Nanobody design against a Thermofilum DUF3211 protein

The target is the DUF3211 domain-containing protein from Thermofilum sp.

Target sequence: MQNFRLANPEALVDIYRRVAQEAAPAKNVSRGGADLRKLDEAGSNLELVITYVYKPGRFAKEKTVVAVVPVKRAENGVFVGEVGATVIRVLSMKKGNLEEEWSGSLEEAKAQLPEVVGAFEADMEALTKTLSKRS

Starting nanobody, numbered sequentially rather than by an antibody scheme: QVQLVQSGGGLVQAGGSLRLSCAASVRIFSLLSMGWYRQAPGKQRELVADITGDGRANYADSGKGRFTISRDNAKNTVYLQMNRLKPEDTAVYYCHARLPYNPNLHAWGQGTQVTVSS

Folding the sequences together gives this model.
Amino acid sequence: MQNFRLANPEALVDIYRRVAQEAAPAKNVSRGGADLRKLDEAGSNLELVITYVYKPGRFAKEKTVVAVVPVKRAENGVFVGEVGATVIRVLSMKKGNLEEEWSGSLEEAKAQLPEVVGAFEADMEALTKTLSKRS
Amino acid sequence: QVQLVQSGGGLVQAGGSLRLSCAASVRIFSLLSMGWYRQAPGKQRELVADITGDGRANYADSGKGRFTISRDNAKNTVYLQMNRLKPEDTAVYYCHARLPYNPNLHAWGQGTQVTVSS
Repeated sequence: MQNFRLANPEALVDIYRRVAQEAAPAKNVSRGGADLRKLDEAGSNLELVITYVYKPGRFAKEKTVVAVVPVKRAENGVFVGEVGATVIRVLSMKKGNLEEEWSGSLEEAKAQLPEVVGAFEADMEALTKTLSKRS
Repeated sequence: QVQLVQSGGGLVQAGGSLRLSCAASVRIFSLLSMGWYRQAPGKQRELVADITGDGRANYADSGKGRFTISRDNAKNTVYLQMNRLKPEDTAVYYCHARLPYNPNLHAWGQGTQVTVSS
């Protein structure tokens, strides 16, 4: 899984949204949106947060799956999305409260949530291609 | 499990101030939009203020100009500063967390009584 690179991280969510709109449908998976979070005052440590809705069968409960991709400023000033370092979190409601049902690395999530990870990997591949054409 | 633990509140004279705090016991705090709601006896729970993960605040008319919401992502805590309190502000105040793009995923705090005496 290749990293993506961009100079201006403020454009990242809009570029991702365009990629997601043009993506082929993924079985049992809907795309729920994305956000970019700043983890420090300097804006050197960011996270691209992508939300998927996963329903593995018509009788299964929906699950919300959040992919958190680290996006860090390198010494040359370019931001690098470390796709292989993505953390996958599964969130649900239990007794009226939000619960983190499961979390893991991208590799661990591939075994547990293959359809969601497949959609995520396709989205990241498309994002990487789009960003390399722009830089 | 997401737990929101509230503190602050109590009895205060009209014109006084209180600061409510809500600490979240979750690693995903910075993903969450946080808010304060209140419920007076016999009334429906109503929004007072909310704040996005990156700090954009929104206020209901009832407290606009008097109340300030803020968050400290390092401490996993959201605050409501309430100034120039009125007897009409008397209610149970609830901290609320939700995930953006999926409003069905949310959590509530236990509630804190605020009583403003005339």

Every structure and binding outcome described here is computed, not measured.

1. N104V is a poorer predicted binder than the starting design, which remains the incumbent. Asn104 in CDR3 only grazes target Met93, yet with valine there the nanobody cannot be placed with confidence. So light a contact does not explain the result; a β-branched side chain may suit the loop's shape less well than asparagine.

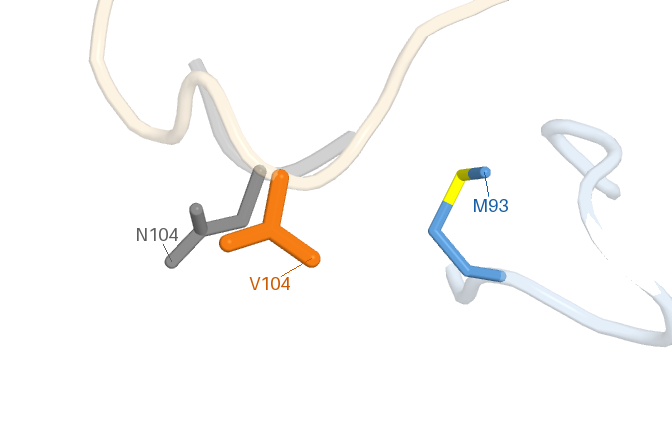
N104V beside target Met93, with the old side chain in gray, the new one in orange and the target in blue. These views use one predicted model apiece and draw its polar contacts as dashes; some don't hold up in repeat predictions, and the text doesn't count them.

2. I28W/L32V is predicted to be harmful and is dropped. In the incumbent's CDR1, Ile28 rests against target Arg89 and Leu91, while Leu32 just reaches target Leu98. The mutant has no reliable binding pose. Tryptophan may be too large for the first site or valine too short for the second, but the pair does not separate these effects.

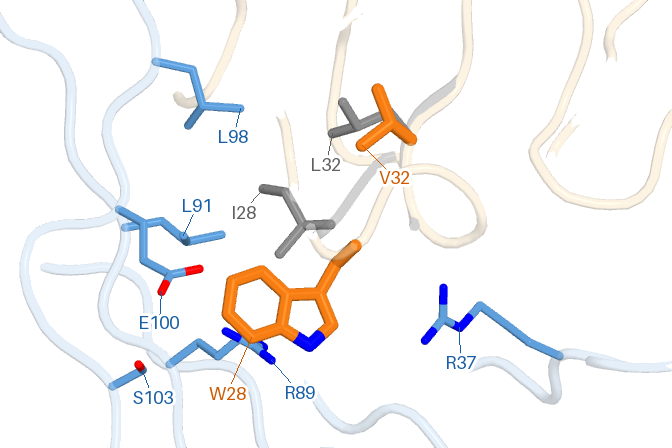
I28W/L32V laid onto the incumbent's pose, near target Arg89, Leu91 and Leu98.

3. Y101H/A107L is a far better predicted binder and becomes the incumbent. Both changes lie in CDR3. Tyr101 lies against target Gly33 and Ala34 and hydrogen-bonds to target Arg17 and the Ala34 backbone. His101 gives up the Arg17 bond, keeps the rest, and adds a hydrogen bond to target Asp35 and packing against target Gly32 and Thr51. Leu107 packs against target Asn97 and Leu98, which alanine hardly reaches. In the framework, Gln3 takes over from Val2 at target Leu98, while binder Leu105 loses contact with target Ser92. A smaller polar ring and a longer hydrophobic side chain both plausibly fit better, though neither can be credited alone.

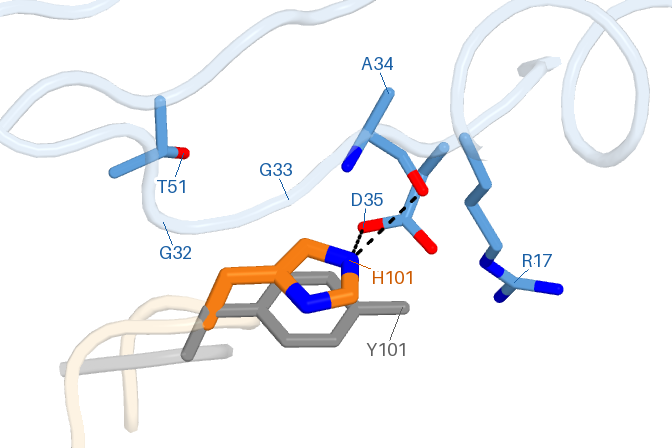
Y101H with target Arg17, Gly32, Gly33, Ala34, Asp35 and Thr51.

4. L31M/L32Y is predicted to be very harmful, so the incumbent stands. In CDR1, Leu31 sits against target Arg37 and Val49, and Leu32 now packs against target Leu98. With a flexible methionine and a bulky tyrosine in their places, no dependable complex emerges. The shape of one or both leucines probably matters beyond simple hydrophobicity.

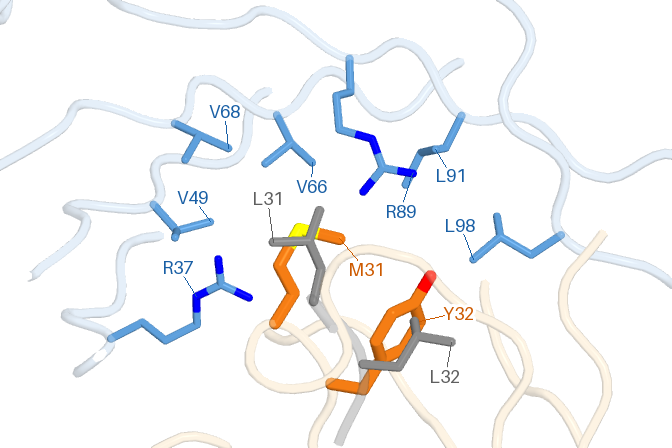
L31M/L32Y with target Arg37, Val49, Leu98 and their neighbors.

5. G53L/D54N is predicted to be helpful, and both CDR2 changes are carried forward. Gly53 has no steady contact with the target, whereas Leu53 lies against target Asp35 and Arg37. Asp54 only skims target Leu36, Arg37 and Lys38, while Asn54 hydrogen-bonds to the backbone of that leucine. Charged residues have nonpolar stretches that a leucine can cover, so the gain could come from added packing, the new bond or both.

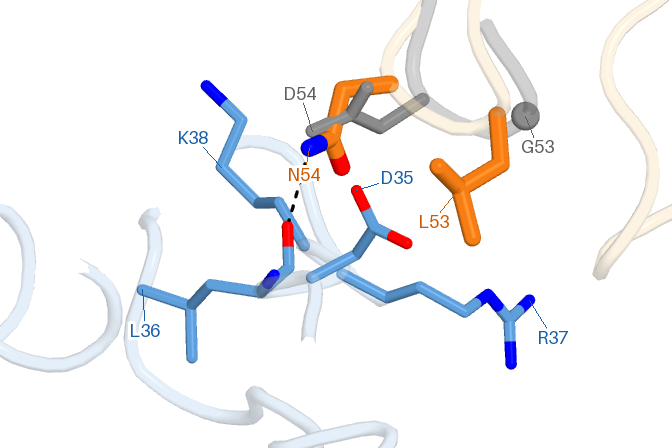
G53L/D54N with target Asp35, Leu36, Arg37 and Lys38, the old binder laid onto the new pose.

6. L32I/L107Y gives a much poorer predicted binder and is discarded. Leu32 in CDR1 and Leu107 in CDR3 converge on target Leu98, and Leu107 also meets target Asn97. The mutant cannot be positioned reliably. Moving a branch point on one side and adding a ring on the other may spoil the fit around that target leucine.

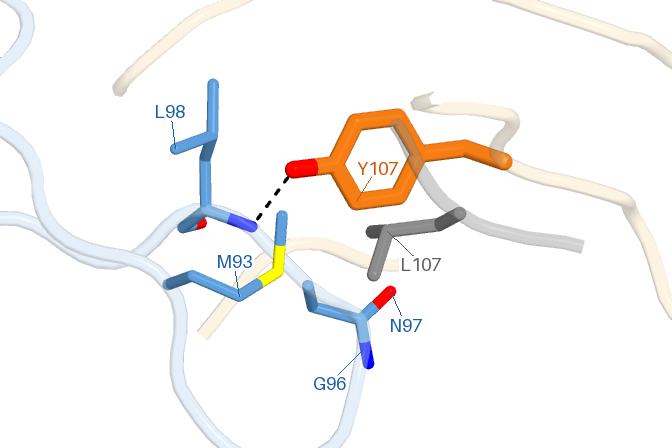
L107Y with target Met93, Gly96, Asn97 and Leu98.

7. N102M/H106I is predicted to be strongly harmful, leaving the incumbent in place. In CDR3, Asn102 touches target Val53 and hydrogen-bonds to target Thr64. Met102 packs against target Thr51, Val53 and Thr64 but forms no such bond. Binder position 106 only brushes target Met93 with either side chain. Elsewhere, binder Ser30 gains packing against target Arg37, but binder Leu32, Asn54 and His101 each lose a contact. Extra hydrophobic contact may be a poor trade for the hydrogen bond, although Ile106 could also disturb the loop.

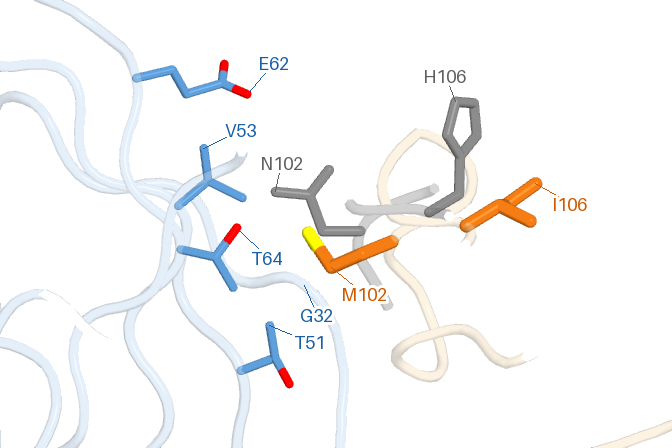
N102M/H106I with target Thr51, Val53, Glu62 and Thr64.

8. S30N/L32I is a poorer predicted binder and is not kept. Ser30 in CDR1 hydrogen-bonds to target Arg37; Asn30 holds the same arginine through a backbone hydrogen bond and packing. Ile32 all but loses the contact that leucine makes with target Leu98, while binder Leu31 gains one with target Arg89. Looser packing at position 32 is a likely cause, consistent with mutant 6, but neither mutant tests isoleucine alone.

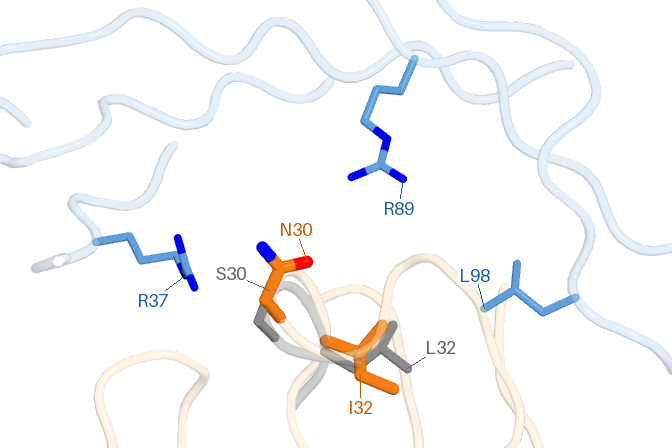
S30N/L32I with target Arg37, Arg89 and Leu98.

9. N54D/N102K is predicted to be harmful, and the incumbent stays. Restoring aspartate in CDR2 removes the hydrogen bond to the backbone of target Leu36. In CDR3, Lys102 forms a salt bridge with target Glu62 and lies against target Val53 and Thr64, but lacks asparagine's bond to that threonine. Binder Leu105 also loses target Leu91, and binder Leu107 loses target Asn97. The new charge pair apparently does not make up for these losses.

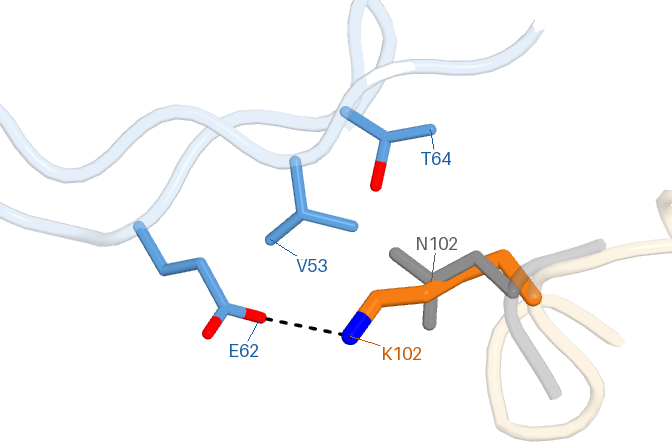
N102K with target Val53, Glu62 and Thr64.

10. L53F/L105D makes a far poorer predicted binder and is rejected. Leu53 in CDR2 covers target Asp35 and Arg37, and Leu105 in CDR3 nestles among target Thr64, Leu91, Met93 and Leu98. The mutant yields no trustworthy pose. Burying a carboxylate in this largely hydrophobic patch should be costly, which makes Asp105 the likelier cause, though the larger Phe53 may contribute.

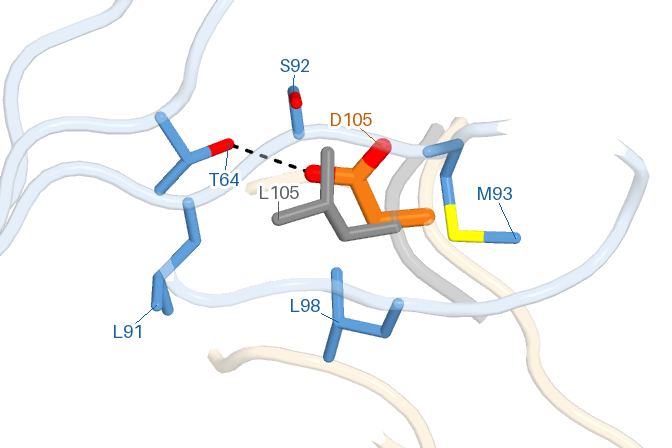
L105D with target Thr64, Leu91, Ser92, Met93 and Leu98.

11. H101F/N102D is predicted to be very harmful and is set aside. In CDR3, His101 hydrogen-bonds to target Asp35 and the backbone of target Gly32 and Ala34, while Asn102 bonds to target Thr64. The mutant's placement is uncertain, so any explanation rests on chemistry. Phenylalanine lacks histidine's hydrogen-bonding ring nitrogens, and aspartate would bring a negative charge near target Glu62.

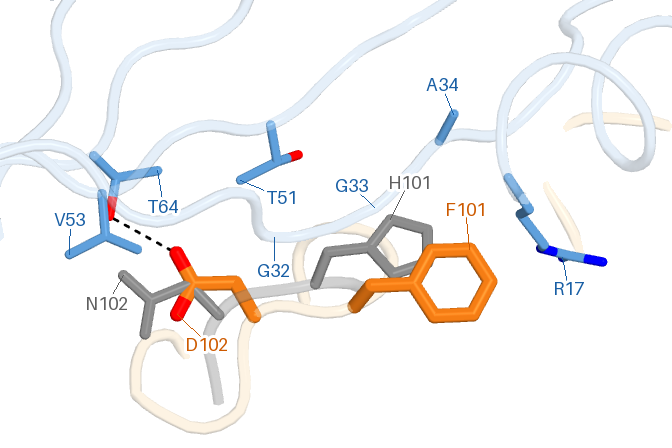
H101F/N102D with target Gly32, Gly33, Ala34, Thr51, Val53 and Thr64.

12. L31T/N104T is a much poorer predicted binder, so nothing is carried forward. Leu31 in CDR1 leans on target Arg37 and Val49, whereas Asn104 in CDR3 makes only glancing contact with target Glu62 and Met93. No well-defined complex is predicted for the mutant. Threonine may be too short and polar to replace the leucine, and at position 104 it repeats the β-branching of mutant 1.

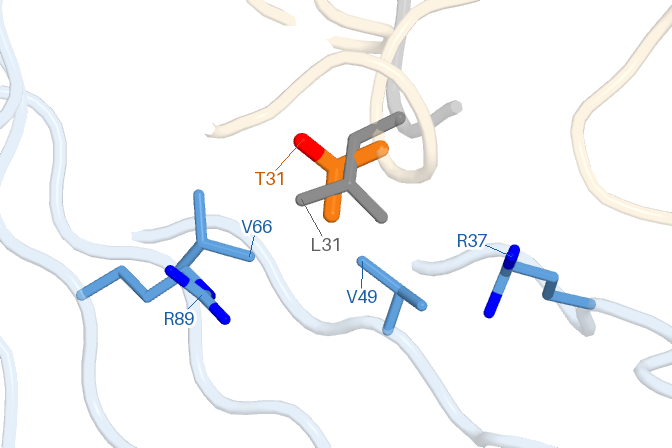
L31T with target Arg37, Val49, Val66 and Arg89.

13. I28K/L31W is predicted to be strongly harmful and is dropped. In the incumbent's CDR1, Ile28 meets target Leu91 and Leu98, and Leu31 meets target Arg37 and Val49. The mutant has no convincing bound arrangement. Lysine would put a positive charge on a hydrophobic patch near target Arg89, and tryptophan may overfill the space at position 31.

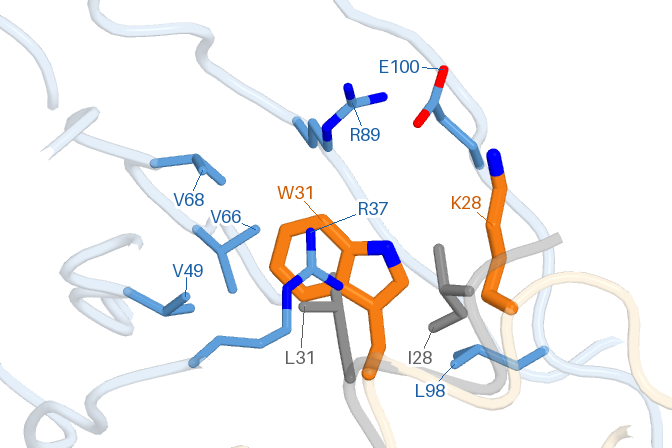
I28K/L31W with target Arg37, Val49, Val68, Arg89 and Leu98.

14. L99N is a better predicted binder and takes over as the incumbent. Leu99 in CDR3 packs against target Thr64 and Leu91; Asn99 instead hydrogen-bonds to target Thr51. Around it, binder Ile28 gains contact with target Arg89, binder His101 packs against target Asp35, and binder Asn102 adds a bond to target Glu62. Binder Ser30 loses its bond to target Arg37. As the only change, Asn99 earns the credit, perhaps because a small amide pairs with the threonine and lets its neighbors settle.

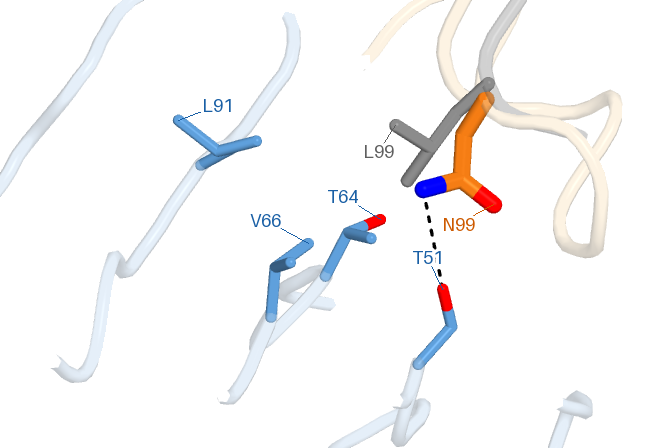
L99N with target Thr51, Thr64, Val66 and Leu91.

15. P100N/L107I is predicted to be harmful, and neither CDR3 change is kept. Pro100 rests against target Asp35, to which Asn100 forms a hydrogen bond. Ile107 retains leucine's contacts with target Asn97 and Leu98. However, the salt bridge from binder Arg27 to target Glu100 disappears, as does the packing of binder His101 against target Asp35. Contacts at the changed sites do not explain the decline; proline's rigidity may help position the histidine.

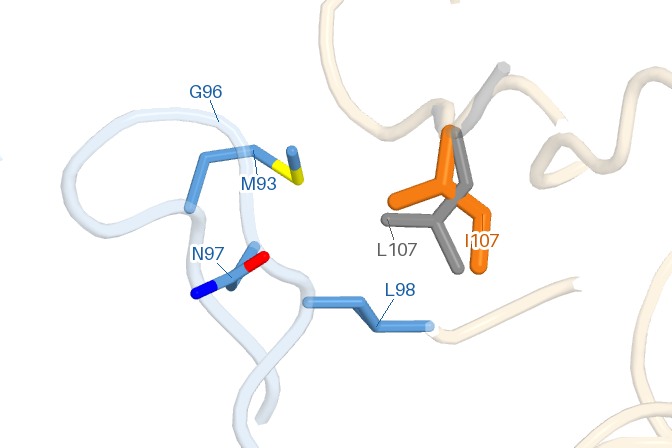
L107I with target Met93, Gly96, Asn97 and Leu98.

16. L32Y is a far poorer predicted binder, and the incumbent holds. Tyr32 in CDR1 still packs against target Leu98, as leucine does. But binder Ile28 loses target Arg89 and Leu91, and binder Asn99 loses its bond to target Thr51, suggesting that the larger ring displaces its neighbors. This change alone might also account for the outcome of mutant 4.

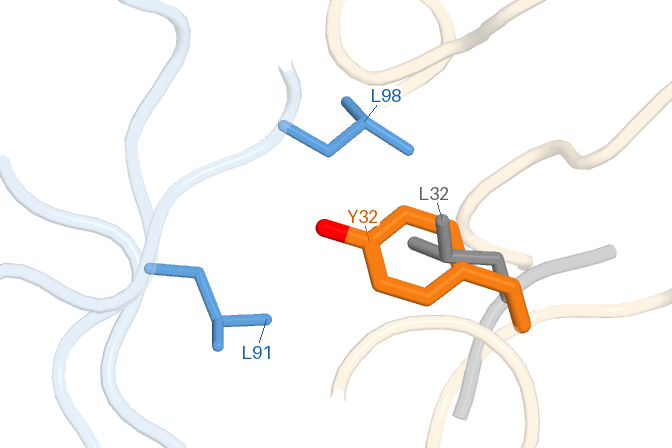
L32Y with target Leu91 and Leu98.

17. L31F is predicted to be harmful and is not adopted. Leu31 in CDR1 now lies on target Val49 and Val68. Phe31 keeps both and also reaches target Arg37 and Arg89, while binder Ile28 loses its contact with the latter. The ring may gain its wider reach at a neighbor's expense: touching more residues need not mean fitting better.

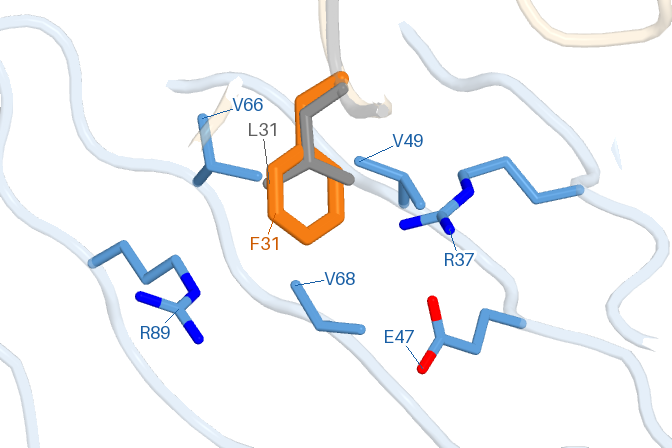
L31F with target Arg37, Val49, Val68 and Arg89.

18. I28L/N102Y gives a much poorer predicted binder and is discarded. Ile28 in CDR1 fits against target Arg89, Leu91 and Leu98. Asn102 in CDR3 touches target Val53 and hydrogen-bonds to target Glu62 and Thr64. The mutant cannot be placed with confidence. Tyrosine is probably too long to reproduce the amide's bonds, although the altered branching at position 28 may also matter.

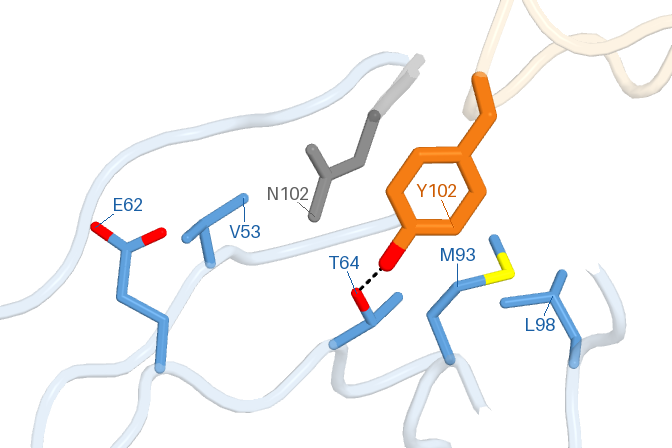
N102Y with target Val53, Glu62, Thr64, Met93 and Leu98.

The best design overall is mutant 14, which carries G53L/D54N/L99N/Y101H/A107L. It is a far better predicted binder than the starting nanobody, and its interface is modelled with confidence.

Final sequence: QVQLVQSGGGLVQAGGSLRLSCAASVRIFSLLSMGWYRQAPGKQRELVADITLNGRANYADSGKGRFTISRDNAKNTVYLQMNRLKPEDTAVYYCHARNPHNPNLHLWGQGTQVTVSS

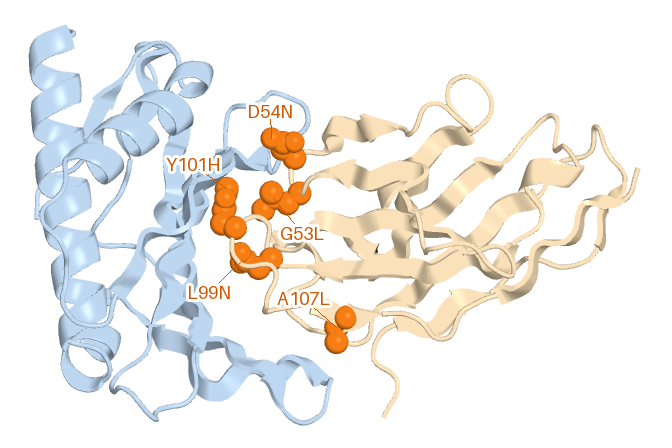
The final complex, with the target in pale blue, the binder in pale orange and the side chains that differ from the start as orange spheres.

On this target's strands, the predictions favor aliphatic side chains around target Leu91, Met93 and Leu98, supplied by binder Ile28, Leu32, Leu105 and Leu107. Binder Leu31 covers target Val49 and Val68, and binder Leu53 extends the packing to target Asp35 and Arg37. Binder Gln3 adds a hydrogen bond to the backbone of target Leu98, and binder Arg27 a salt bridge to target Glu100.

For the more polar part of the site, they favor compact hydrogen-bonding side chains in CDR3: Asn99 for target Thr51, His101 for target Asp35 and the nearby backbone, Asn102 for target Glu62 and Thr64, and Asn104 for target Glu62. Binder Pro100 may hold that loop in shape. Binder Asn54 arrives with Leu53, but its hydrogen bond is not among the final contacts, so its own value is less certain.

The predictions most directly disfavor tyrosine at binder position 32 and phenylalanine at 31, each tested alone. Paired changes also argue, less conclusively, against charge at 28 or 105, β-branched residues at 32 and replacement of Asn102. Both β-branched residues tried at 104, one alone and one in a pair, accompany poorer predicted binding. A new contact is best judged by whether the packing and hydrogen bonds around it survive.